An arginine on a helix near the target's amino terminus marks this binding site, standing beside a nonpolar strip of valine and isoleucine with acidic side chains close by. The target is a DUF1801 domain-containing protein from Bacteroidota, and the binder is an antibody Fv.

Target sequence: MLRVEERIMVDVLRQIIAGNIPNTFKEKISYNVPLFYGRKGLCIIWPSTVPRGGIKKEVLLGFWYGNKLKDVDHHLTHGTNKQIFYKIFYTPEEIDEKAIVKLLKEAVSLDNAAR

Starting design: VH: EVQLVQSGAEVKKPGESLKISCKGSGYLFKYFYIGWVRQMPGKGLEWMGIINIRDSNTRYSPSFQGQVTISADKSITTAYLQWSSLKASDTAMYYCARAWGYGGYILMDLWGQGTLVTVSS VL: DIVMTQTPLSSPVTLGQPASISCRSSQSLLGSDGRQKLSWLQQRPGQPPRLLIYEGSHRFSGVPDRFSGSGAGTDFTLKISRVEAEDVGVYYCMQYFQIPHTFGGGTKVEIK

This is the structural model for those sequences.
């Protein structure tokens, strides 16, 4: 069961993503968590209470091809993952909408270019 | 640091208009709801209505439908409650509250300090 | 509208002793997600309401563990294990199962 703060973060992140990607992108439940995709995977929201996310902390927002994003302000990290780069949010107040929108625009551009 | 700060107390006469405000700070205002609750002097709490800040969709308790207007300006992170013509029976404390939810269930989790409205001739 | 009935109306209590407040709804508050859409609020004298418990039994952030909620369906209880002077005030249950959201009539907790 997600705590209130985790539910808030998932809901806010879903709204940011849905409001800032073209309608040709879809959301589905994959691995029991929300996944957004176009031609390929775009990003995923993984709460810590859902298994196999590899985190013990609040909520992860992962970019499926994060390794190909410029991310000039260095918002994302990756641990040992060479492809999926991510940000972990511990509180709803940590969610930086402008940073996420900037990353989403990059990710959408990559997906469009992939044909 | 999450705060809802309401406008100051008001003393009005019957028939006057009034718009009171609720300014949110410290969170992503547009992705939440703001609800309004009335507390008449010495009485309990009454849910008045709620606004979805992102799309301005507004829902009212039947008791308040047509009696008040709930609105918001997300560019200044502020919600409003307004009357076109106050009645003495509108004398009460008015609270705003931040709310959020999914699946149609909207929980009020943080409350403003209240705005006392006094309407008397 | 869902009618929320609280008992007692007033609960005088000796410092350090428990208090128990009952809330009954006119219909089940069990949501489609399997969670109870019932919250408990505290209103200290001269202050705005404050969320204590949501989903019937979960404490909100920053709420002391002496506050606990229990119950399901139509019957809910708020307990304060050891009442402190700062717990004086009026406690409300509130359903958020459907619009309009509705409150119980309140229970005043006071030190005797």
């Amino acid at each position: 069961m997600l705590r209130v703060e985790e539910r808030i973060m998932v809901d806010v992140l879903r709204q940011i993503i849905a409001g800032n990607i073209p309608n040709t992108f879809k959301e589905k439940i994959s691995y029991n968590v929300p996944l957004f995709y176009g031609r390929k995977g775009l990003c995923i929201i993984w709460p810590s209470t859902v298994p196999r996310g590899g985190i013990k902390k609040e909520v992860l927002l992962g970019f499926w091809y994060g390794n190909k994003l410029k991310d000039v302000d260095h918002h994302l990290t990756h641990g040992t993952n060479k492809q999926i780069f991510y940000k972990i949010f511990y509180t709803p107040e940590e969610i930086d909408e402008k940073a996420i929108v900037k990353l989403l625009k990059e990710a959408v551009s990559l997906d469009n270019a992939a044909r | 640091e999450v705060q809802l700060v309401q406008s100051g107390a008001e003393v009005k006469k019957p028939g006057e208009s009034l718009k009171i405000s609720c300014k949110g700070s410290g969170y992503l205002f547009k992705y939440f709801y703001i609800g309004w609750v009335r507390q008449m002097p010495g009485k309990g709490l009454e849910w008045m209505g709620i606004i979805n800040i992102r799309d301005s969709n507004t829902r009212y308790s039947p008791s308040f439908q047509g009696q008040v207007t709930i609105s918001a300006d997300k560019s200044i992170t502020t919600a409003y409650l307004q009357w076109s013509s106050l009645k003495a029976s509108d004398t009460a404390m008015y609270y705003c509250a931040r709310a959020w939810g999914y699946g149609g269930y909207i929980l009020m989790d943080l409350w403003g300090q209240g705005t006392l409205v006094t309407v008397s001739s | 509208d869902i009618v929320m009935t609280q008992t007692p109306l007033s609960s005088p209590v000796t410092l350090g002793q428990p208090a128990s407040i009952s809330c009954r709804s006119s219909q089940s508050l069990l949501g489609s997600d399997g969670r109870q859409k019932l919250s408990w609020l505290q209103q200290r004298p001269g202050q705005p309401p404050r969320l204590l418990i949501y989903e019937g039994s979960h404490r909100f952030s920053g709420v002391p563990d002496r506050f606990s909620g229990s119950g399901a369906g139509t019957d809910f209880t708020l307990k304060i294990s050891r009442v402190e002077a700062e717990d004086v005030g009026v406690y409300y249950c509130m359903q958020y199962f459907q619009i309009p959201h509705t409150f119980g009539g309140g229970t005043k907790v006071e030190i005797k």

All structures and outcomes here are computed predictions, and none has been confirmed by experiment. Numbering runs sequentially along each chain and follows no antibody convention.

At the start, the heavy chain covers target Ile8, Val12, Gln15 and Ile16 and reaches the stretch from Glu93 to Glu97. The light chain meets target Glu5, and both chains touch Val4 and that arginine, Arg7. Each variant is made from, and compared with, the best design so far, called the template.

## Heavy-chain position 28

The first variant has phenylalanine in place of heavy-chain Leu28, a CDR-H1 residue resting on target Ile95. The edit is predicted to diminish binding. The modelled pose is too uncertain for its contacts to explain why, and leucine stays.

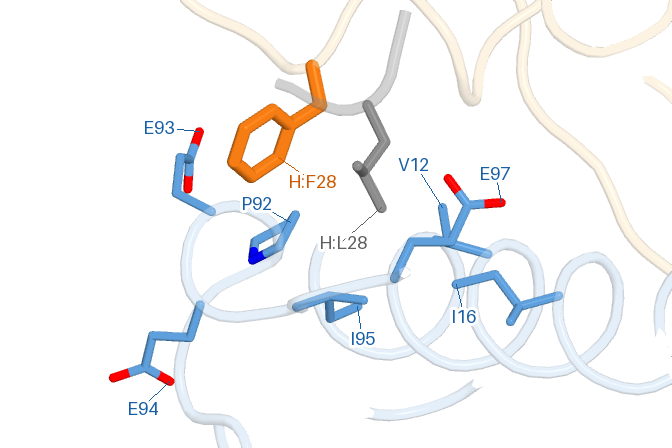
Phenylalanine (orange) in place of heavy-chain Leu28 (gray), with target residues including Ile16, Ile95 and Glu97 in blue. These views use one predicted model apiece and draw its polar contacts as dashes; the description keeps to bonds found in a majority of the models.

## Heavy-chain position 102

In CDR-H3, lysine goes in place of heavy-chain Tyr102, which only grazes target Arg7. This is predicted to boost binding, and the variant becomes the template. The lysine lies near target Arg14, a pairing of like charges that would ordinarily repel, so the contacts in this model do not account for the gain.

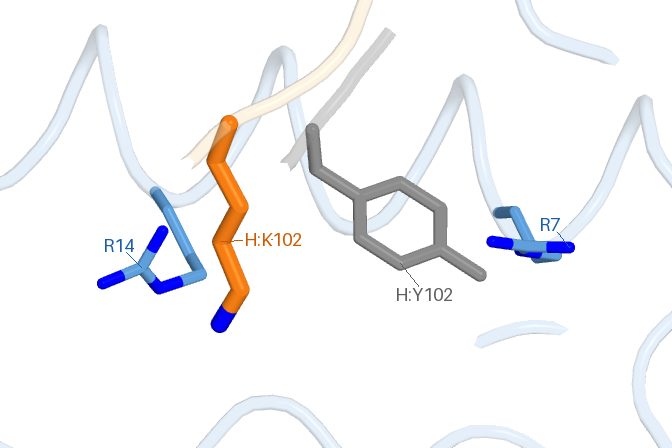
Lysine in place of heavy-chain Tyr102, with target Arg7 and Arg14.

## Light-chain position 54

Arginine in place of light-chain Tyr54 alters a framework residue that lies against target Val4. Predicted binding diminishes. The arginine keeps the Val4 contact and hydrogen-bonds to the backbone of target Leu2, but it also brings positive charge close to Arg7. That repulsion, with the loss of the ring, may outweigh the new bond.

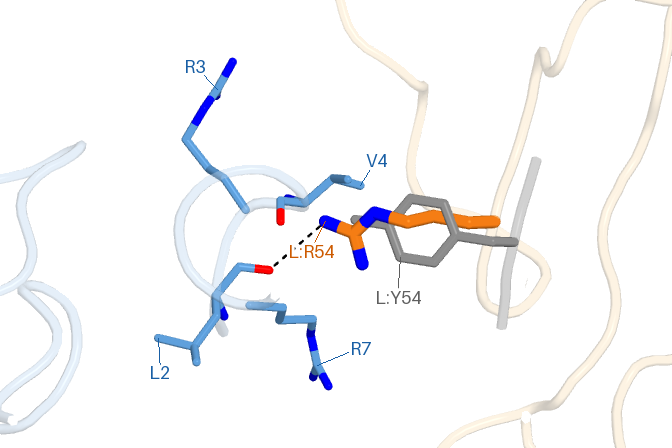
Arginine in place of light-chain Tyr54, with target Leu2, Arg3, Val4 and Arg7.

## Heavy-chain position 26

This variant carries leucine in place of heavy-chain Gly26, a CDR-H1 residue in marginal contact with target Glu93. It is predicted to diminish binding. The leucine finds no stable partner, while contacts shift elsewhere: heavy-chain Tyr27 meets target Asp96, heavy-chain Leu28 meets Pro92, and light-chain Phe60 meets Glu5. Glycine may permit a loop shape that leucine disturbs.

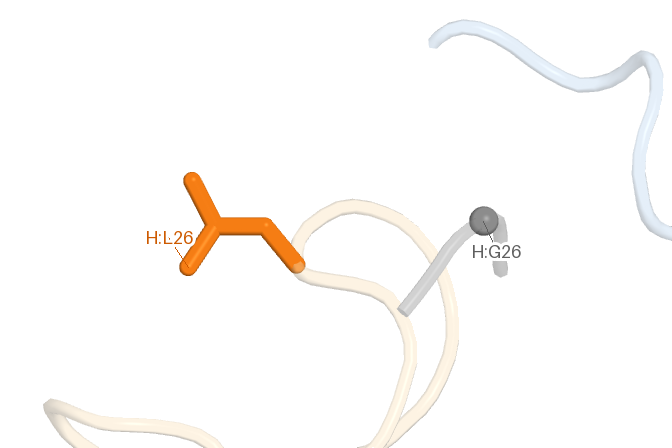
Leucine in place of heavy-chain Gly26, with the old binder laid onto the new pose and no target residue near enough to draw.

## Heavy-chain position 100

Tyrosine goes in place of heavy-chain Trp100, the CDR-H3 residue spanning target Val4, Arg7 and Ile8. The prediction is for diminished binding. Tyrosine touches Arg7, Ile8 and Asp11 and hydrogen-bonds to the Arg7 backbone, but no longer reaches Val4. The broader indole probably covers this nonpolar patch better.

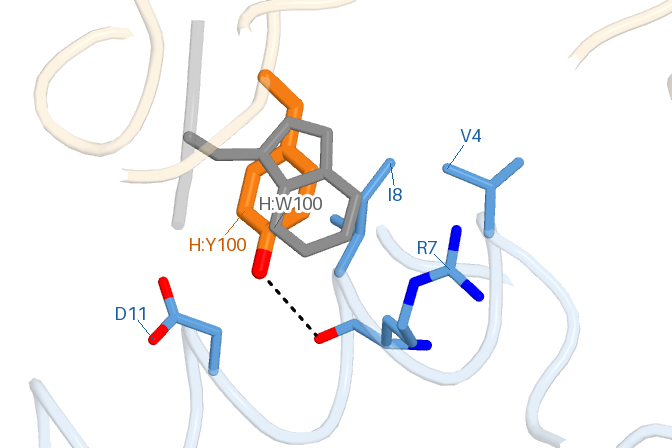
Tyrosine in place of heavy-chain Trp100, with target Val4, Arg7, Ile8 and Asp11.

## Heavy-chain position 98

At the base of CDR-H3, tyrosine stands in place of heavy-chain Arg98, which merely brushes target Ile8. The edit is predicted to diminish binding greatly, and no reliable pose emerges. So faint a contact hardly explains the loss, though the arginine may help to hold the loop in shape or complement nearby acidic residues.

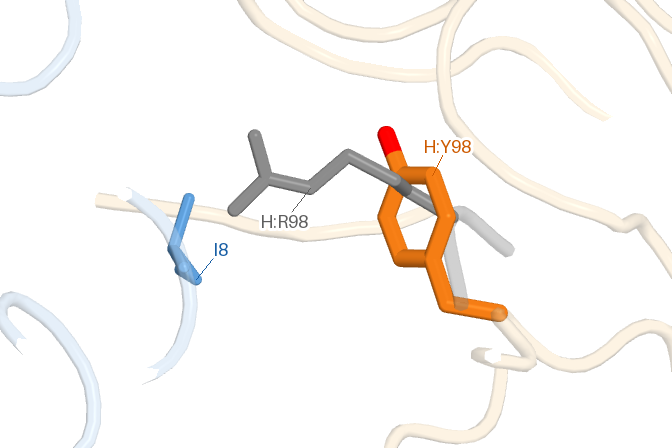
Tyrosine in place of heavy-chain Arg98, with target Ile8.

## Heavy-chain position 31, valine

Valine is tried in place of heavy-chain Tyr31. This CDR-H1 tyrosine nestles among target Val12, Gln15, Ile16 and Glu97, with a backbone hydrogen bond to Gln15 and a further hydrogen bond to Glu97. Predicted binding diminishes sharply. Valine touches only Val12 and Gln15, and neighbouring heavy-chain Leu28 shifts from target Ile95 to Ile16. The short side chain seems unable to fill the space that the ring occupies.

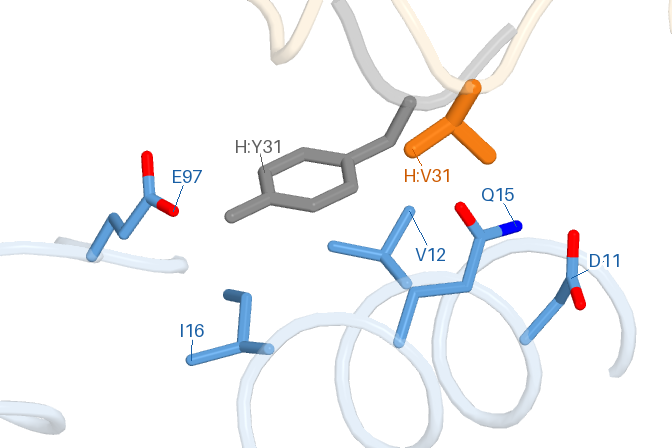
Valine in place of heavy-chain Tyr31, with target Asp11, Val12, Gln15, Ile16 and Glu97.

## Heavy-chain position 31, asparagine

Asparagine in place of heavy-chain Tyr31 offers an amide where the ring meets target Val12, Gln15, Ile16 and Glu97. The edit is predicted to diminish binding severely. Its contacts cannot be assigned with confidence, but a small polar group is plausibly a poor match for valine and isoleucine.

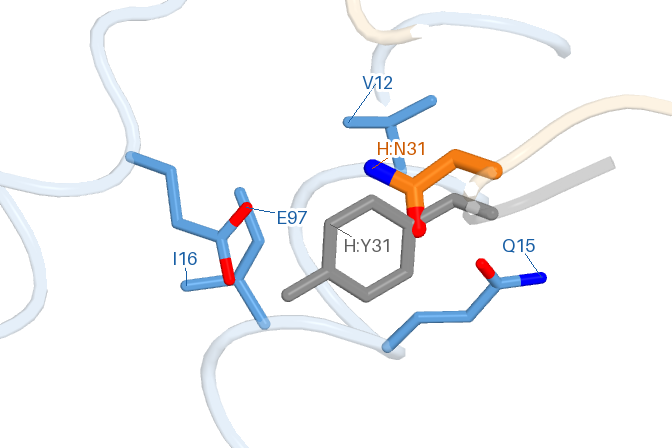
Asparagine in place of heavy-chain Tyr31, with target Val12, Gln15, Ile16 and Glu97.

## Heavy-chain position 54

In CDR-H2, phenylalanine goes in place of heavy-chain Arg54, which hydrogen-bonds to the backbone of target Gln15. Binding is predicted to diminish. The ring makes no lasting contact with the target and cannot donate a hydrogen bond, so the missing polar link is the likely cost.

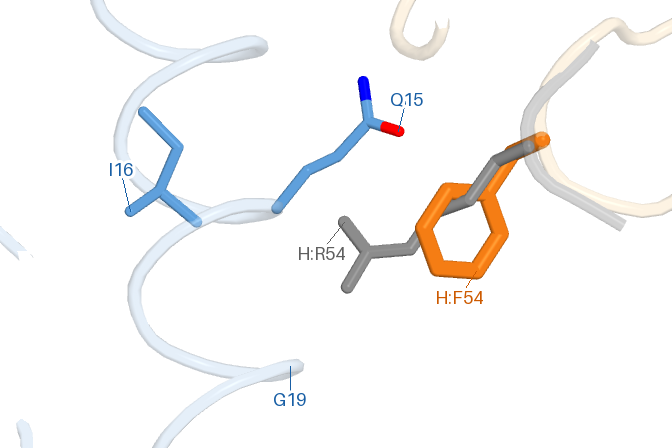
Phenylalanine in place of heavy-chain Arg54, with target Gln15, Ile16 and Gly19.

## Light-chain position 61, arginine

This variant puts arginine in place of light-chain Ser61, a CDR-L2 residue that scarcely reaches target Glu5 in the template. The edit is predicted to boost binding and is carried forward alongside heavy-chain Lys102. The arginine lies against Glu5 and forms a salt bridge with target Glu93. Its length and charge appear to suit this acidic patch, at least in this template.

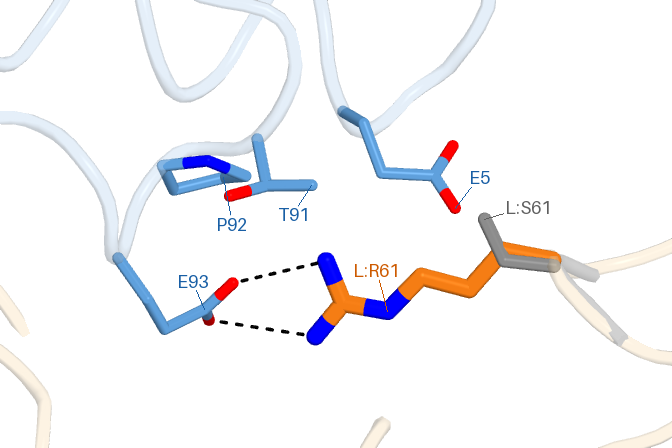
Arginine in place of light-chain Ser61, with the old binder laid onto the new pose and target Glu5, Thr91, Pro92 and Glu93 drawn.

## Heavy-chain position 109

Leucine in place of heavy-chain Asp109 changes a CDR-H3 residue in glancing contact with target Ile8. A boost in binding is predicted, and leucine joins the template. It now sits against Ile8, so the gain plausibly comes from giving a nonpolar side chain a nonpolar partner. Removing a negative charge near the target's glutamates may also help.

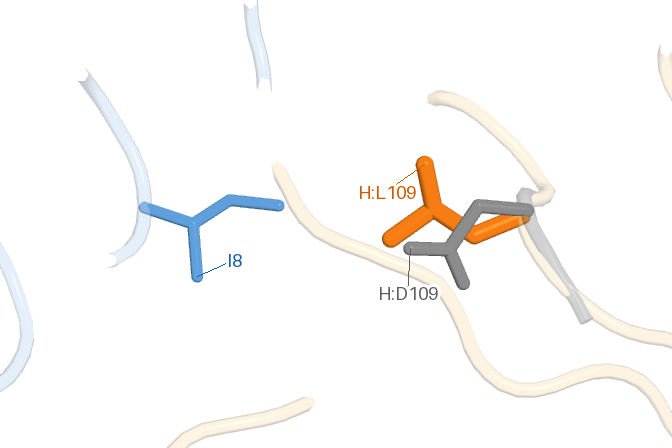
Leucine in place of heavy-chain Asp109, with target Ile8.

## Light-chain position 61, serine

Serine returns in place of light-chain Arg61, which now forms salt bridges with target Glu5 and Glu93. Predicted binding is essentially unchanged, and the template keeps arginine. Serine only skims Glu5, and heavy-chain Lys102 loses its packing against target Asp11. The arginine's earlier advantage may therefore depend on context, mattering less once heavy-chain Leu109 is present.

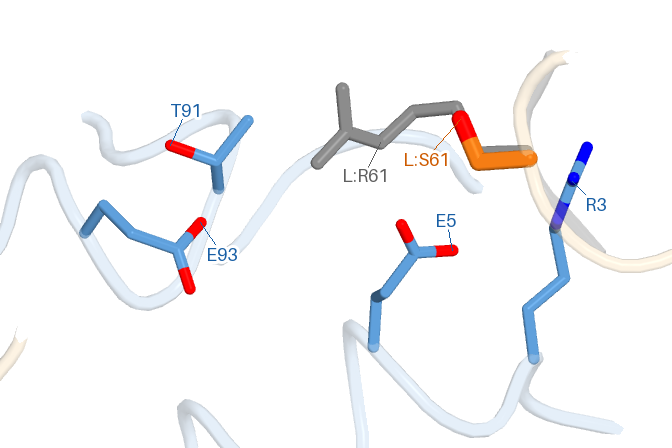
Serine in place of light-chain Arg61, with target Arg3, Glu5, Thr91 and Glu93.

## Heavy-chain position 104

Aspartate goes in place of heavy-chain Gly104, a CDR-H3 residue without a consistent target partner. The edit leaves predicted binding about level and is not retained. Aspartate also stays clear of the target, which probably explains the tolerance, although heavy-chain Lys102 again ceases to rest on target Asp11.

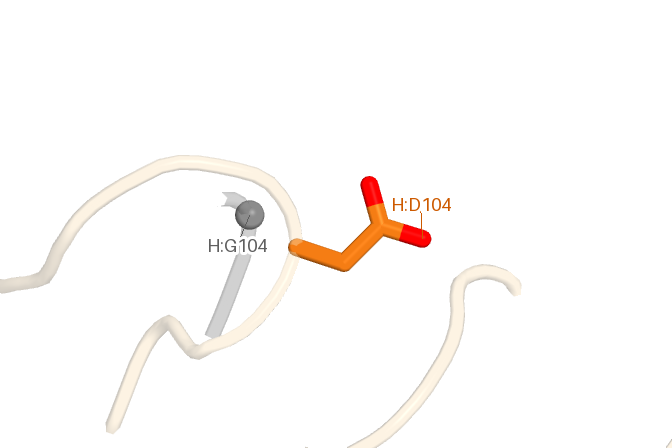
Aspartate in place of heavy-chain Gly104, with no target residue near enough to draw.

## Heavy-chain position 31, phenylalanine

Phenylalanine is placed at the site of heavy-chain Tyr31, which contacts target Val12, Gln15 and Ile16 and hydrogen-bonds to Glu97. Binding is predicted to hold steady, and tyrosine stays in the template. Phenylalanine loses Glu97 but preserves the other contacts. Set beside valine and asparagine, this suggests that the ring matters much more than the hydroxyl.

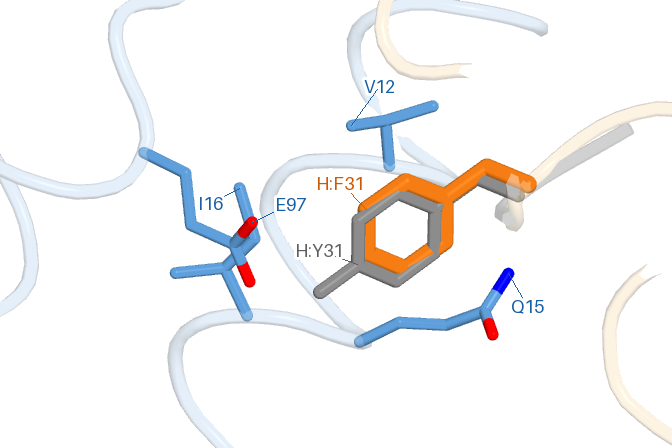
Phenylalanine in place of heavy-chain Tyr31, with target Val12, Gln15, Ile16 and Glu97.

## Heavy-chain position 108

This variant has phenylalanine in place of heavy-chain Met108, a CDR-H3 residue that makes no persistent contact with the target. No appreciable change in binding is predicted, so methionine remains. Phenylalanine does not engage the target either, and the position seems to accept either nonpolar side chain.

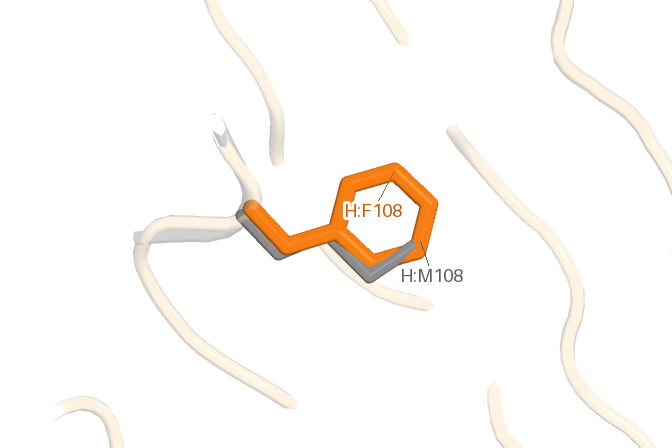
Phenylalanine in place of heavy-chain Met108, with no target residue near enough to draw.

## The resulting design

The best design carries lysine in place of heavy-chain Tyr102, leucine in place of heavy-chain Asp109 and arginine in place of light-chain Ser61. Together these edits are predicted to boost binding greatly over the start, and the interface is modelled with confidence.

Final design: VH: EVQLVQSGAEVKKPGESLKISCKGSGYLFKYFYIGWVRQMPGKGLEWMGIINIRDSNTRYSPSFQGQVTISADKSITTAYLQWSSLKASDTAMYYCARAWGKGGYILMLLWGQGTLVTVSS VL: DIVMTQTPLSSPVTLGQPASISCRSSQSLLGSDGRQKLSWLQQRPGQPPRLLIYEGSHRFRGVPDRFSGSGAGTDFTLKISRVEAEDVGVYYCMQYFQIPHTFGGGTKVEIK

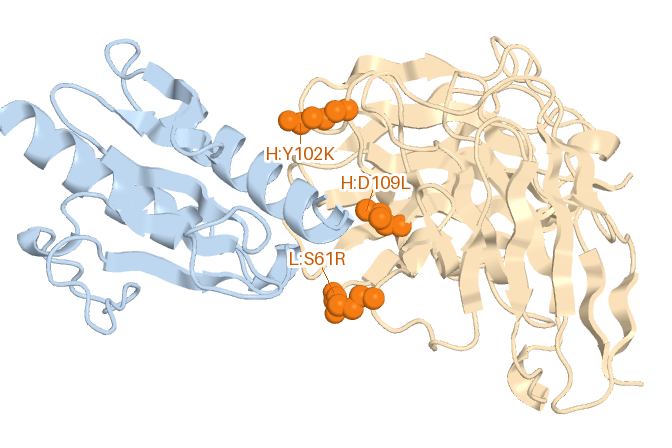
The final complex, with the target pale blue, the binder pale orange and side chains that differ from the start as orange spheres.

In this model, heavy-chain Lys102 forms a salt bridge with target Asp11 while remaining near Arg14, and heavy-chain Arg98 forms one with target Glu93. These pairings may help to explain the earlier outcomes at both positions.

The predictions favor a binder that covers the target helix with aromatic and nonpolar side chains. On the heavy chain, that means tyrosine or phenylalanine at 31 against target Val12, Gln15 and Ile16, tryptophan at 100 across Val4, Arg7 and Ile8, and leucine at 109 on Ile8. Light-chain Tyr54 adds cover over target Val4, and heavy-chain Leu28 extends the interface to Ile95.

Around this core, they favor heavy-chain Lys102 and Arg98 facing acidic residues and heavy-chain Arg54 donating a hydrogen bond to target Gln15. Light-chain Arg61 suits target Glu5 and Glu93, though serine does about as well in the final design. The predictions argue against small side chains at heavy-chain 31, a smaller ring at 100, leucine at 26, and the aromatic replacements tried at heavy-chain 28, 54 and 98. They also disfavor arginine at light-chain 54, where its charge comes close to target Arg7.